Shaping a minibinder for a Brix domain-containing protein

An arginine sits on one of the target's strands, its long, positively charged side chain next in sequence to a loop phenylalanine. The site around it mixes further arginines with leucines and polar residues. The target is a Brix domain-containing protein from Candidatus Methanosuratincola, possibly a single domain of it, and the binder is a 75-residue minibinder.

Target sequence: MTILLTTSLRPSQRTRTLCNDLAACCAAFSTFTRGKTSLPYLFEYARSKNSSKLWLVHSRFGGPSLIECYKTGDPRPVASLLIKRVQLIRELAVRSPTSTRHRPLVLPAPEREDLIPLYECLKQMLGEHASPNSGAKATELRLEFSHGAPEIFFIDSVSKLPCGPSIYLRSFRCGL

Starting binder: MIHFFDVNDEEDLKFMAAYLKEDFKELKKRGKIEAEIEGMSFKDIIKILIEAYEKSGDAESLEYAEFLKELLKKL

Structure prediction before any mutation:
Amino acid sequence: MTILLTTSLRPSQRTRTLCNDLAACCAAFSTFTRGKTSLPYLFEYARSKNSSKLWLVHSRFGGPSLIECYKTGDPRPVASLLIKRVQLIRELAVRSPTSTRHRPLVLPAPEREDLIPLYECLKQMLGEHASPNSGAKATELRLEFSHGAPEIFFIDSVSKLPCGPSIYLRSFRCGL
Amino acid sequence: MIHFFDVNDEEDLKFMAAYLKEDFKELKKRGKIEAEIEGMSFKDIIKILIEAYEKSGDAESLEYAEFLKELLKKL
């Protein structure tokens, strides 16, 4: 089962690329081209694919601005990530030499206590993909503070090098 | 754009305020807003954003301005 990943209407190219980069770095995401489809249609489509979560990436000012996570069928987001900026895979200075597209995603618990609120938010957003460790080759979703902002990034568990986009957050909200 | 927003939910209000303040800062940086954000109420920020997006005139900006007008009515 995958998380259905799509965009707002009329997304920027950088927003489309962010979605593709997320799907390219792990098996957790499946992209869907939004076109002119409504949110109710997206829920019906997600249900037909047995996806319990829908991530909707919005664009503003030529780039991705907001990720909303929905539980399939519920029009109120269970979490929202306000994006400060992103670093796309093509923009990484150093990256894993191996494709991680087919690897499971894991969410290791952070060591820093001040990242726990974001970690809990991501557990809700990822659902069944929020396993802390698989013991196998995986894509690790890691959390860090970088230049005073929370950062979400992806590490190949084998090479220990980045394998997906970096997403820097301005703020986030989760729960109910 | 946020698809669902409850004006009676304090966390939704806080998140929306953060989101709109970033729009304001970006539009000011681009020369589309001259006003200073300091001391403005949430409603004042929305009103200024509506004017800026209507002045821009493209379809996306006009849709956003209409969303903000509806939000303002609920506040």

Every structure and binding effect described here is inferred by computation, and none is observed in an experiment. Each round makes substitutions in the parent sequence, the best design up to that point, and is compared with it. The starting binder has no reliably modelled position on the target.

Round 1. What happens when the binder's tyrosine 19, in helix 1, changes to lysine? Prediction: binding is reduced. A flexible positive side chain replaces an aromatic ring, but neither version settles on the target, so no contact can explain the difference. The parent sequence stays.

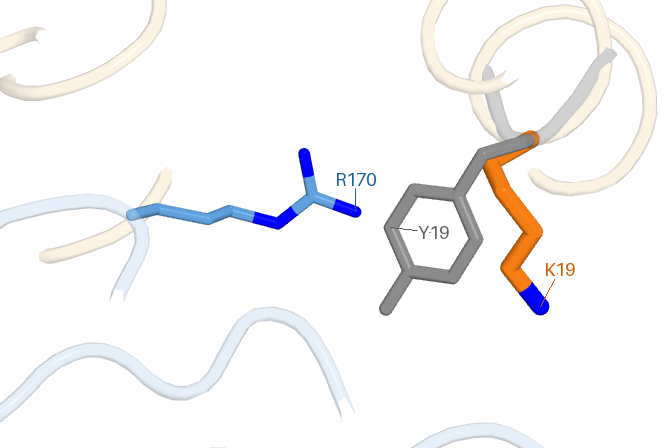
Tyrosine 19 to lysine near target Arg170, with the old binder overlaid on the new pose, the old side chain gray, the new one orange and target residues blue. Each close-up shows one of several predicted models, with close polar atoms joined by dashes; a bond that most other predictions lack is treated as absent in the text.

Round 2. How does the binder respond to glutamate 22 to aspartate and glutamate 26 to arginine, both in helix 1? Prediction: the calculation disfavors the pair. One substitution shortens an acid and the other reverses a charge. The placement remains uncertain, leaving the cause unknown, and neither is kept.

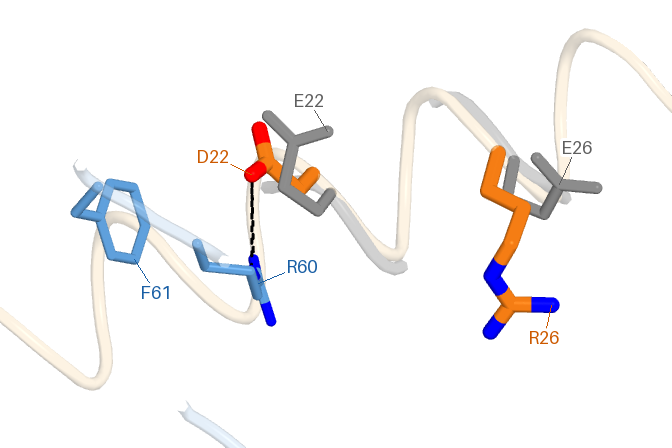
Glutamate 22 to aspartate and glutamate 26 to arginine with target Arg60 and Phe61, the old binder overlaid on the new pose.

Round 3. What follows from phenylalanine 15 to leucine in helix 1, together with tyrosine 53 to lysine in helix 2? Prediction: this variant is expected to be a weaker binder. Two aromatic rings are removed, though there are no trustworthy contacts to show which matters. The starting binder remains the parent sequence.

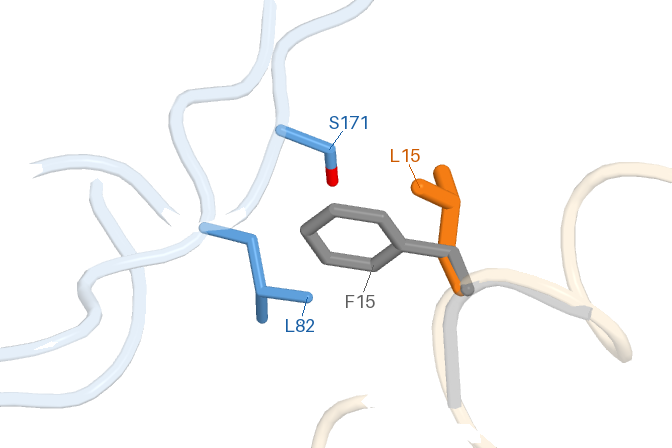
Phenylalanine 15 to leucine with target Leu82 and Ser171, the old binder overlaid on the new pose.

Round 4. What is the effect of aspartate 23 to glutamate, in helix 1? Prediction: the modelled interface improves greatly. The binder now takes up a well-defined position, in which its Glu23 forms a salt bridge with target Arg60 and rests against target Phe61. Glutamate has the same charge as aspartate and one more methylene group, which probably lets it reach the arginine while offering more surface to the ring. It also suits a helix better. This lone substitution earns the credit and enters the parent sequence.

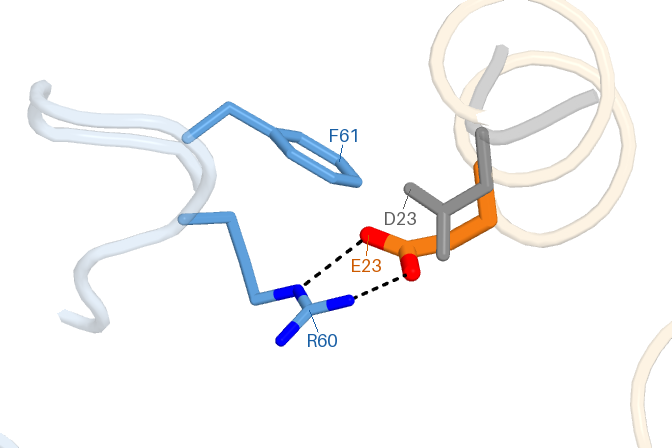
Aspartate 23 to glutamate, shown with target Arg60 and Phe61.

Round 5. How does the design fare with isoleucine 2 to leucine, in the N-terminal loop, and glutamate 26 to aspartate? Prediction: a large loss. In the parent sequence, the binder's Ile2 lies against target Leu66 and its Glu26 against target Phe61, whereas the variant cannot be placed reliably. Different branching at position 2 or a shorter side chain at 26 could loosen that packing. Both substitutions are dropped.

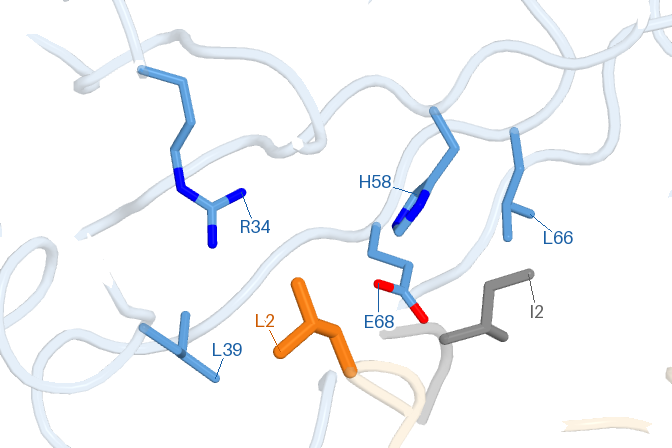
Isoleucine 2 to leucine, shown with target residues including His58, Leu66 and Glu68.

Round 6. What does glutamate 70 to alanine do in helix 3? Prediction: binding is essentially unchanged. Neither side chain keeps up a contact with the target, which may be why removing the charge matters so little. The parent sequence retains its glutamate.

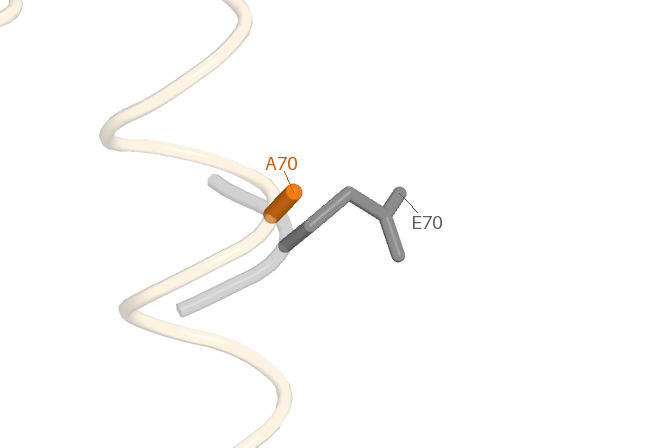
Glutamate 70 to alanine, with no target residue near enough to be drawn.

Round 7. What comes of phenylalanine 5 to proline, in the N-terminal loop, with glutamate 26 to glutamine? Prediction: the calculation strongly favors the pair. Binder position 5 has no lasting target contact in either form, and Gln26 leans on target Phe61 as Glu26 did. Elsewhere, the binder's Tyr53 gains a hydrogen bond to target Arg60, while its His3 stops packing against target Tyr70. Proline may stiffen the loop, and a neutral amide may sit more comfortably than an acid beside the ring, but the contacts do not settle the cause. Both substitutions are carried forward.

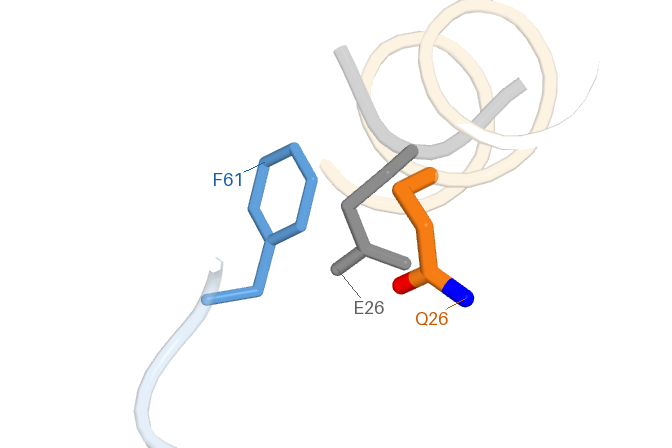
Glutamate 26 to glutamine, shown with target Phe61.

Round 8. What if glutamate 23 to glutamine is combined with glutamate 63 to glutamine, in helix 3? Prediction: binding is sharply reduced. Binder Glu23 pairs with target Arg60 in the parent sequence, and binder Glu63 with target Arg10, whereas the variant has no dependable pose. Glutamine keeps the length but cannot form a salt bridge, so lost charge is the likely cause, though the two positions cannot be separated. Both glutamates stay.

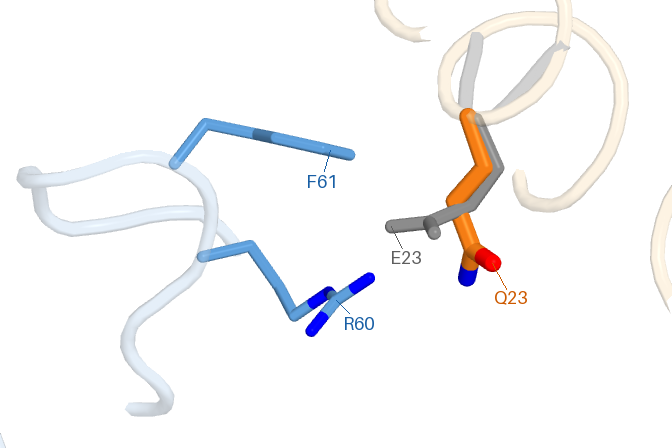
Glutamate 23 to glutamine with target Arg60 and Phe61, the variant overlaid on the earlier design's pose.

Round 9. How do isoleucine 2 to leucine and glutamate 22 to aspartate behave together? Prediction: the modelled interface deteriorates markedly. The binder's Ile2 packs against target His58 and Leu66, but Leu2 only grazes Leu66. Its Asp22 preserves both the packing and the salt bridge that Glu22 makes with target Arg170. The visible change is therefore at position 2, suggesting that isoleucine's branching fits better, although the shorter acid may also contribute. Neither substitution is adopted.

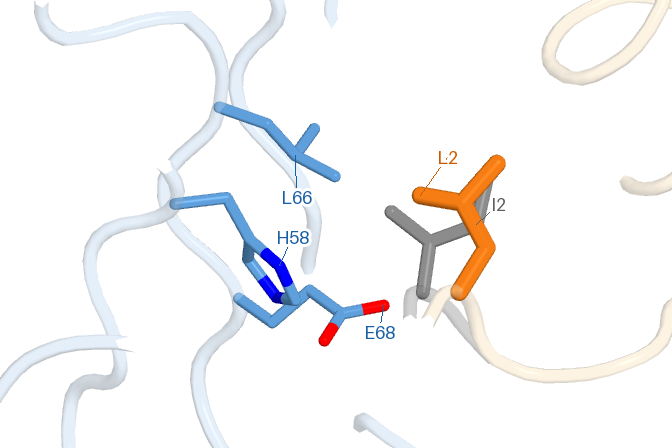
Isoleucine 2 to leucine, shown with target His58, Leu66 and Glu68.

Round 10. What results from glutamate 11 to serine in helix 1 and tyrosine 64 to histidine in helix 3? Prediction: a gain in binding. Where the binder's Glu11 only brushes target Arg173, Ser11 forms a hydrogen bond with it. Binder His64 still packs against target Arg60, as Tyr64 does, and adds a hydrogen bond. Meanwhile, binder Ile2 loses its packing with target His58, and binder Tyr19 with target Leu82. The smaller polar side chains may be better placed to accept hydrogen bonds from the arginines, but neither can be credited alone. Both join the parent sequence.

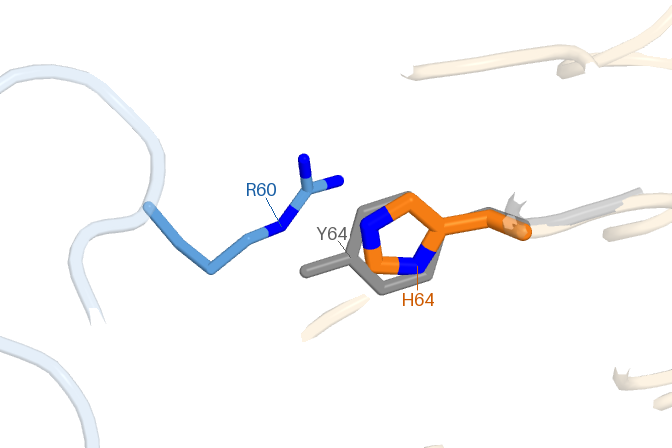
Tyrosine 64 to histidine, shown with target Arg60.

Round 11. Where do alanine 18 to isoleucine, in helix 1, and histidine 64 to tyrosine take the design? Prediction: it is expected to be a much weaker binder. In the parent sequence, binder Ala18 lightly touches target Leu82 and Ser171, and binder His64 hydrogen-bonds to target Arg60. The variant's position becomes uncertain. Since Tyr64 is compatible with a defined pose in earlier designs, crowding by the bulkier Ile18 is a reasonable but unproven suspect. The parent sequence stands.

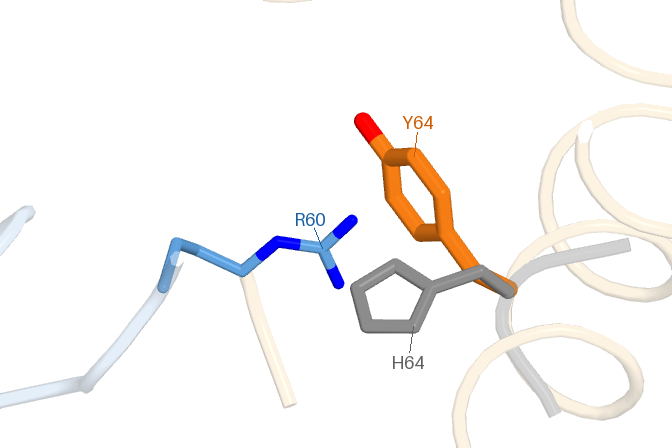
Histidine 64 to tyrosine, shown with target Arg60.

Round 12. What is the outcome of glutamate 23 to tyrosine with glutamine 26 to leucine? Prediction: the pair is heavily disfavored by the calculation. Both original binder residues touch target Phe61, and more hydrophobic replacements might seem to suit that ring, yet no reliable pose remains. Tyrosine cannot reproduce the salt bridge from Glu23 to target Arg60, a plausible cause that leaves leucine's own effect unknown. Both are set aside.

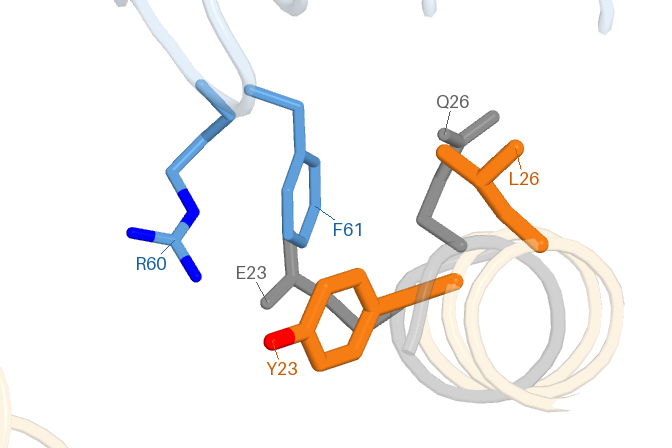
Glutamate 23 to tyrosine and glutamine 26 to leucine with target Arg60 and Phe61, the variant overlaid on the earlier design's pose.

Round 13. What happens with glutamate 23 to aspartate and histidine 64 to aspartate? Prediction: the modelled interface deteriorates severely. Both original binder residues engage target Arg60, and with aspartates in their place the binder has no clear position. Negative charge alone seems insufficient: Asp23 probably falls short, consistent with round 4, and Asp64 lacks a ring to lay against the arginine. The parent sequence is retained.

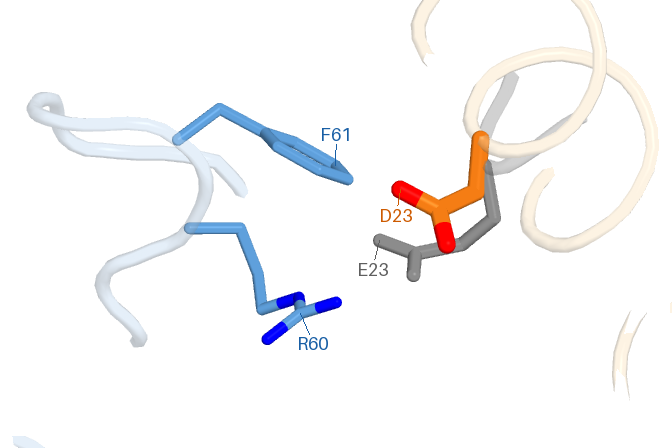
Glutamate 23 to aspartate with target Arg60 and Phe61, the variant overlaid on the earlier design's pose.

Round 14. How does the binder take isoleucine 2 to asparagine and glutamate 22 to glutamine? Prediction: binding falls steeply. The parent sequence has binder Ile2 against target Leu66 and binder Glu22 paired with target Arg170, while the variant cannot be positioned with confidence. Asparagine is a polar partner for a hydrophobic leucine, and glutamine removes the charge needed for the salt bridge. Either could be responsible, and neither is kept.

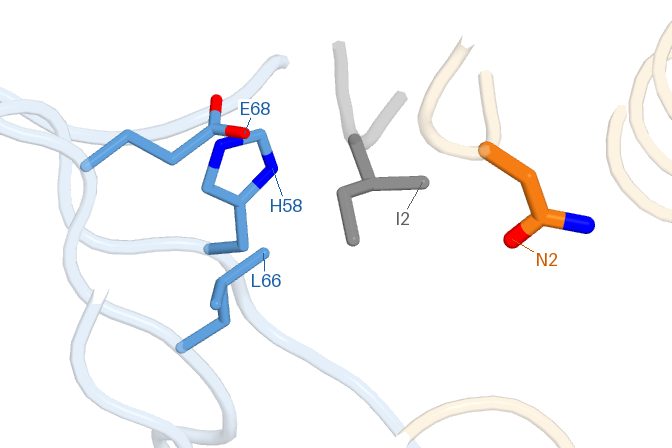
Isoleucine 2 to asparagine with target His58, Leu66 and Glu68, the variant overlaid on the earlier design's pose.

Round 15. What do methionine 1 to glutamine, at the N-terminus, and lysine 29 to glutamate, in helix 1, produce? Prediction: a large loss. The binder's Met1 only skims target His58 and Glu68, and its Lys29 has no persistent target contact, yet the variant loses its defined pose. These slight contacts do not explain the result. The parent sequence stays as it is.

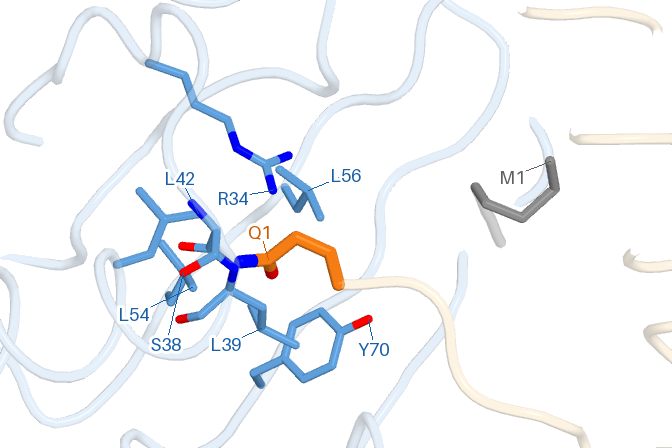
Methionine 1 to glutamine with target residues including Leu39, Leu56 and Tyr70, the variant overlaid on the earlier design's pose.

The best design overall comes from round 10 and is expected to be a much stronger binder than the start. It carries phenylalanine 5 to proline, glutamate 11 to serine, aspartate 23 to glutamate, glutamate 26 to glutamine and tyrosine 64 to histidine.

Final binder: MIHFPDVNDESDLKFMAAYLKEEFKQLKKRGKIEAEIEGMSFKDIIKILIEAYEKSGDAESLEHAEFLKELLKKL

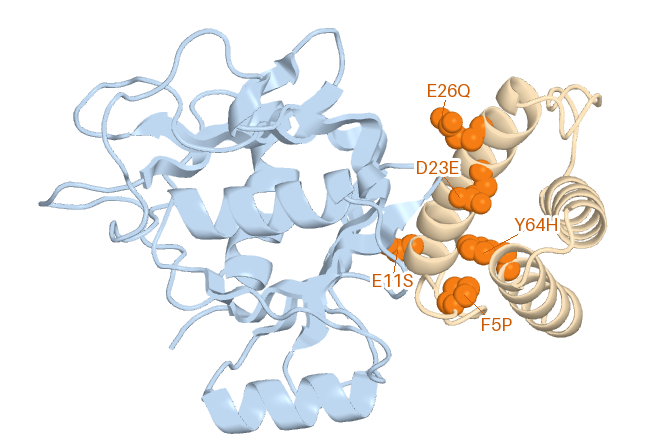
The whole final complex, with the target pale blue, the binder pale orange and side chains that differ from the start as orange spheres.

The predictions favor a binder that gives the target's arginines acidic or hydrogen-bonding partners of suitable reach. Target Arg60 takes salt bridges from binder Glu23 and Glu60 and a hydrogen bond from His64, with glutamate at 23 the best-supported choice. Target Arg170 pairs with binder Glu22, although the binder's Lys25 leaves a like charge nearby. Target Arg173 meets binder Asp9, Ser11 and Asp12.

Between these polar contacts, the modelled interface relies on close packing. Binder Phe15 spreads its ring across target Leu66, Ser80, Leu82 and Ser171 through Arg173. Binder Ile2 also covers target Leu66, while binder His3 makes a backbone hydrogen bond to target Glu68 and touches target Pro77. The long side chains of binder Glu23, Gln26, Leu27 and Arg30 gather around target Phe61.

The calculation disfavors variants that shorten or neutralize the binder's acids at 22 and 23, replace Ile2, enlarge Ala18 or put aspartate at 64. Apart from the length at position 23, these cautions rest on paired substitutions, so they point to likely sensitive positions without establishing each one's effect.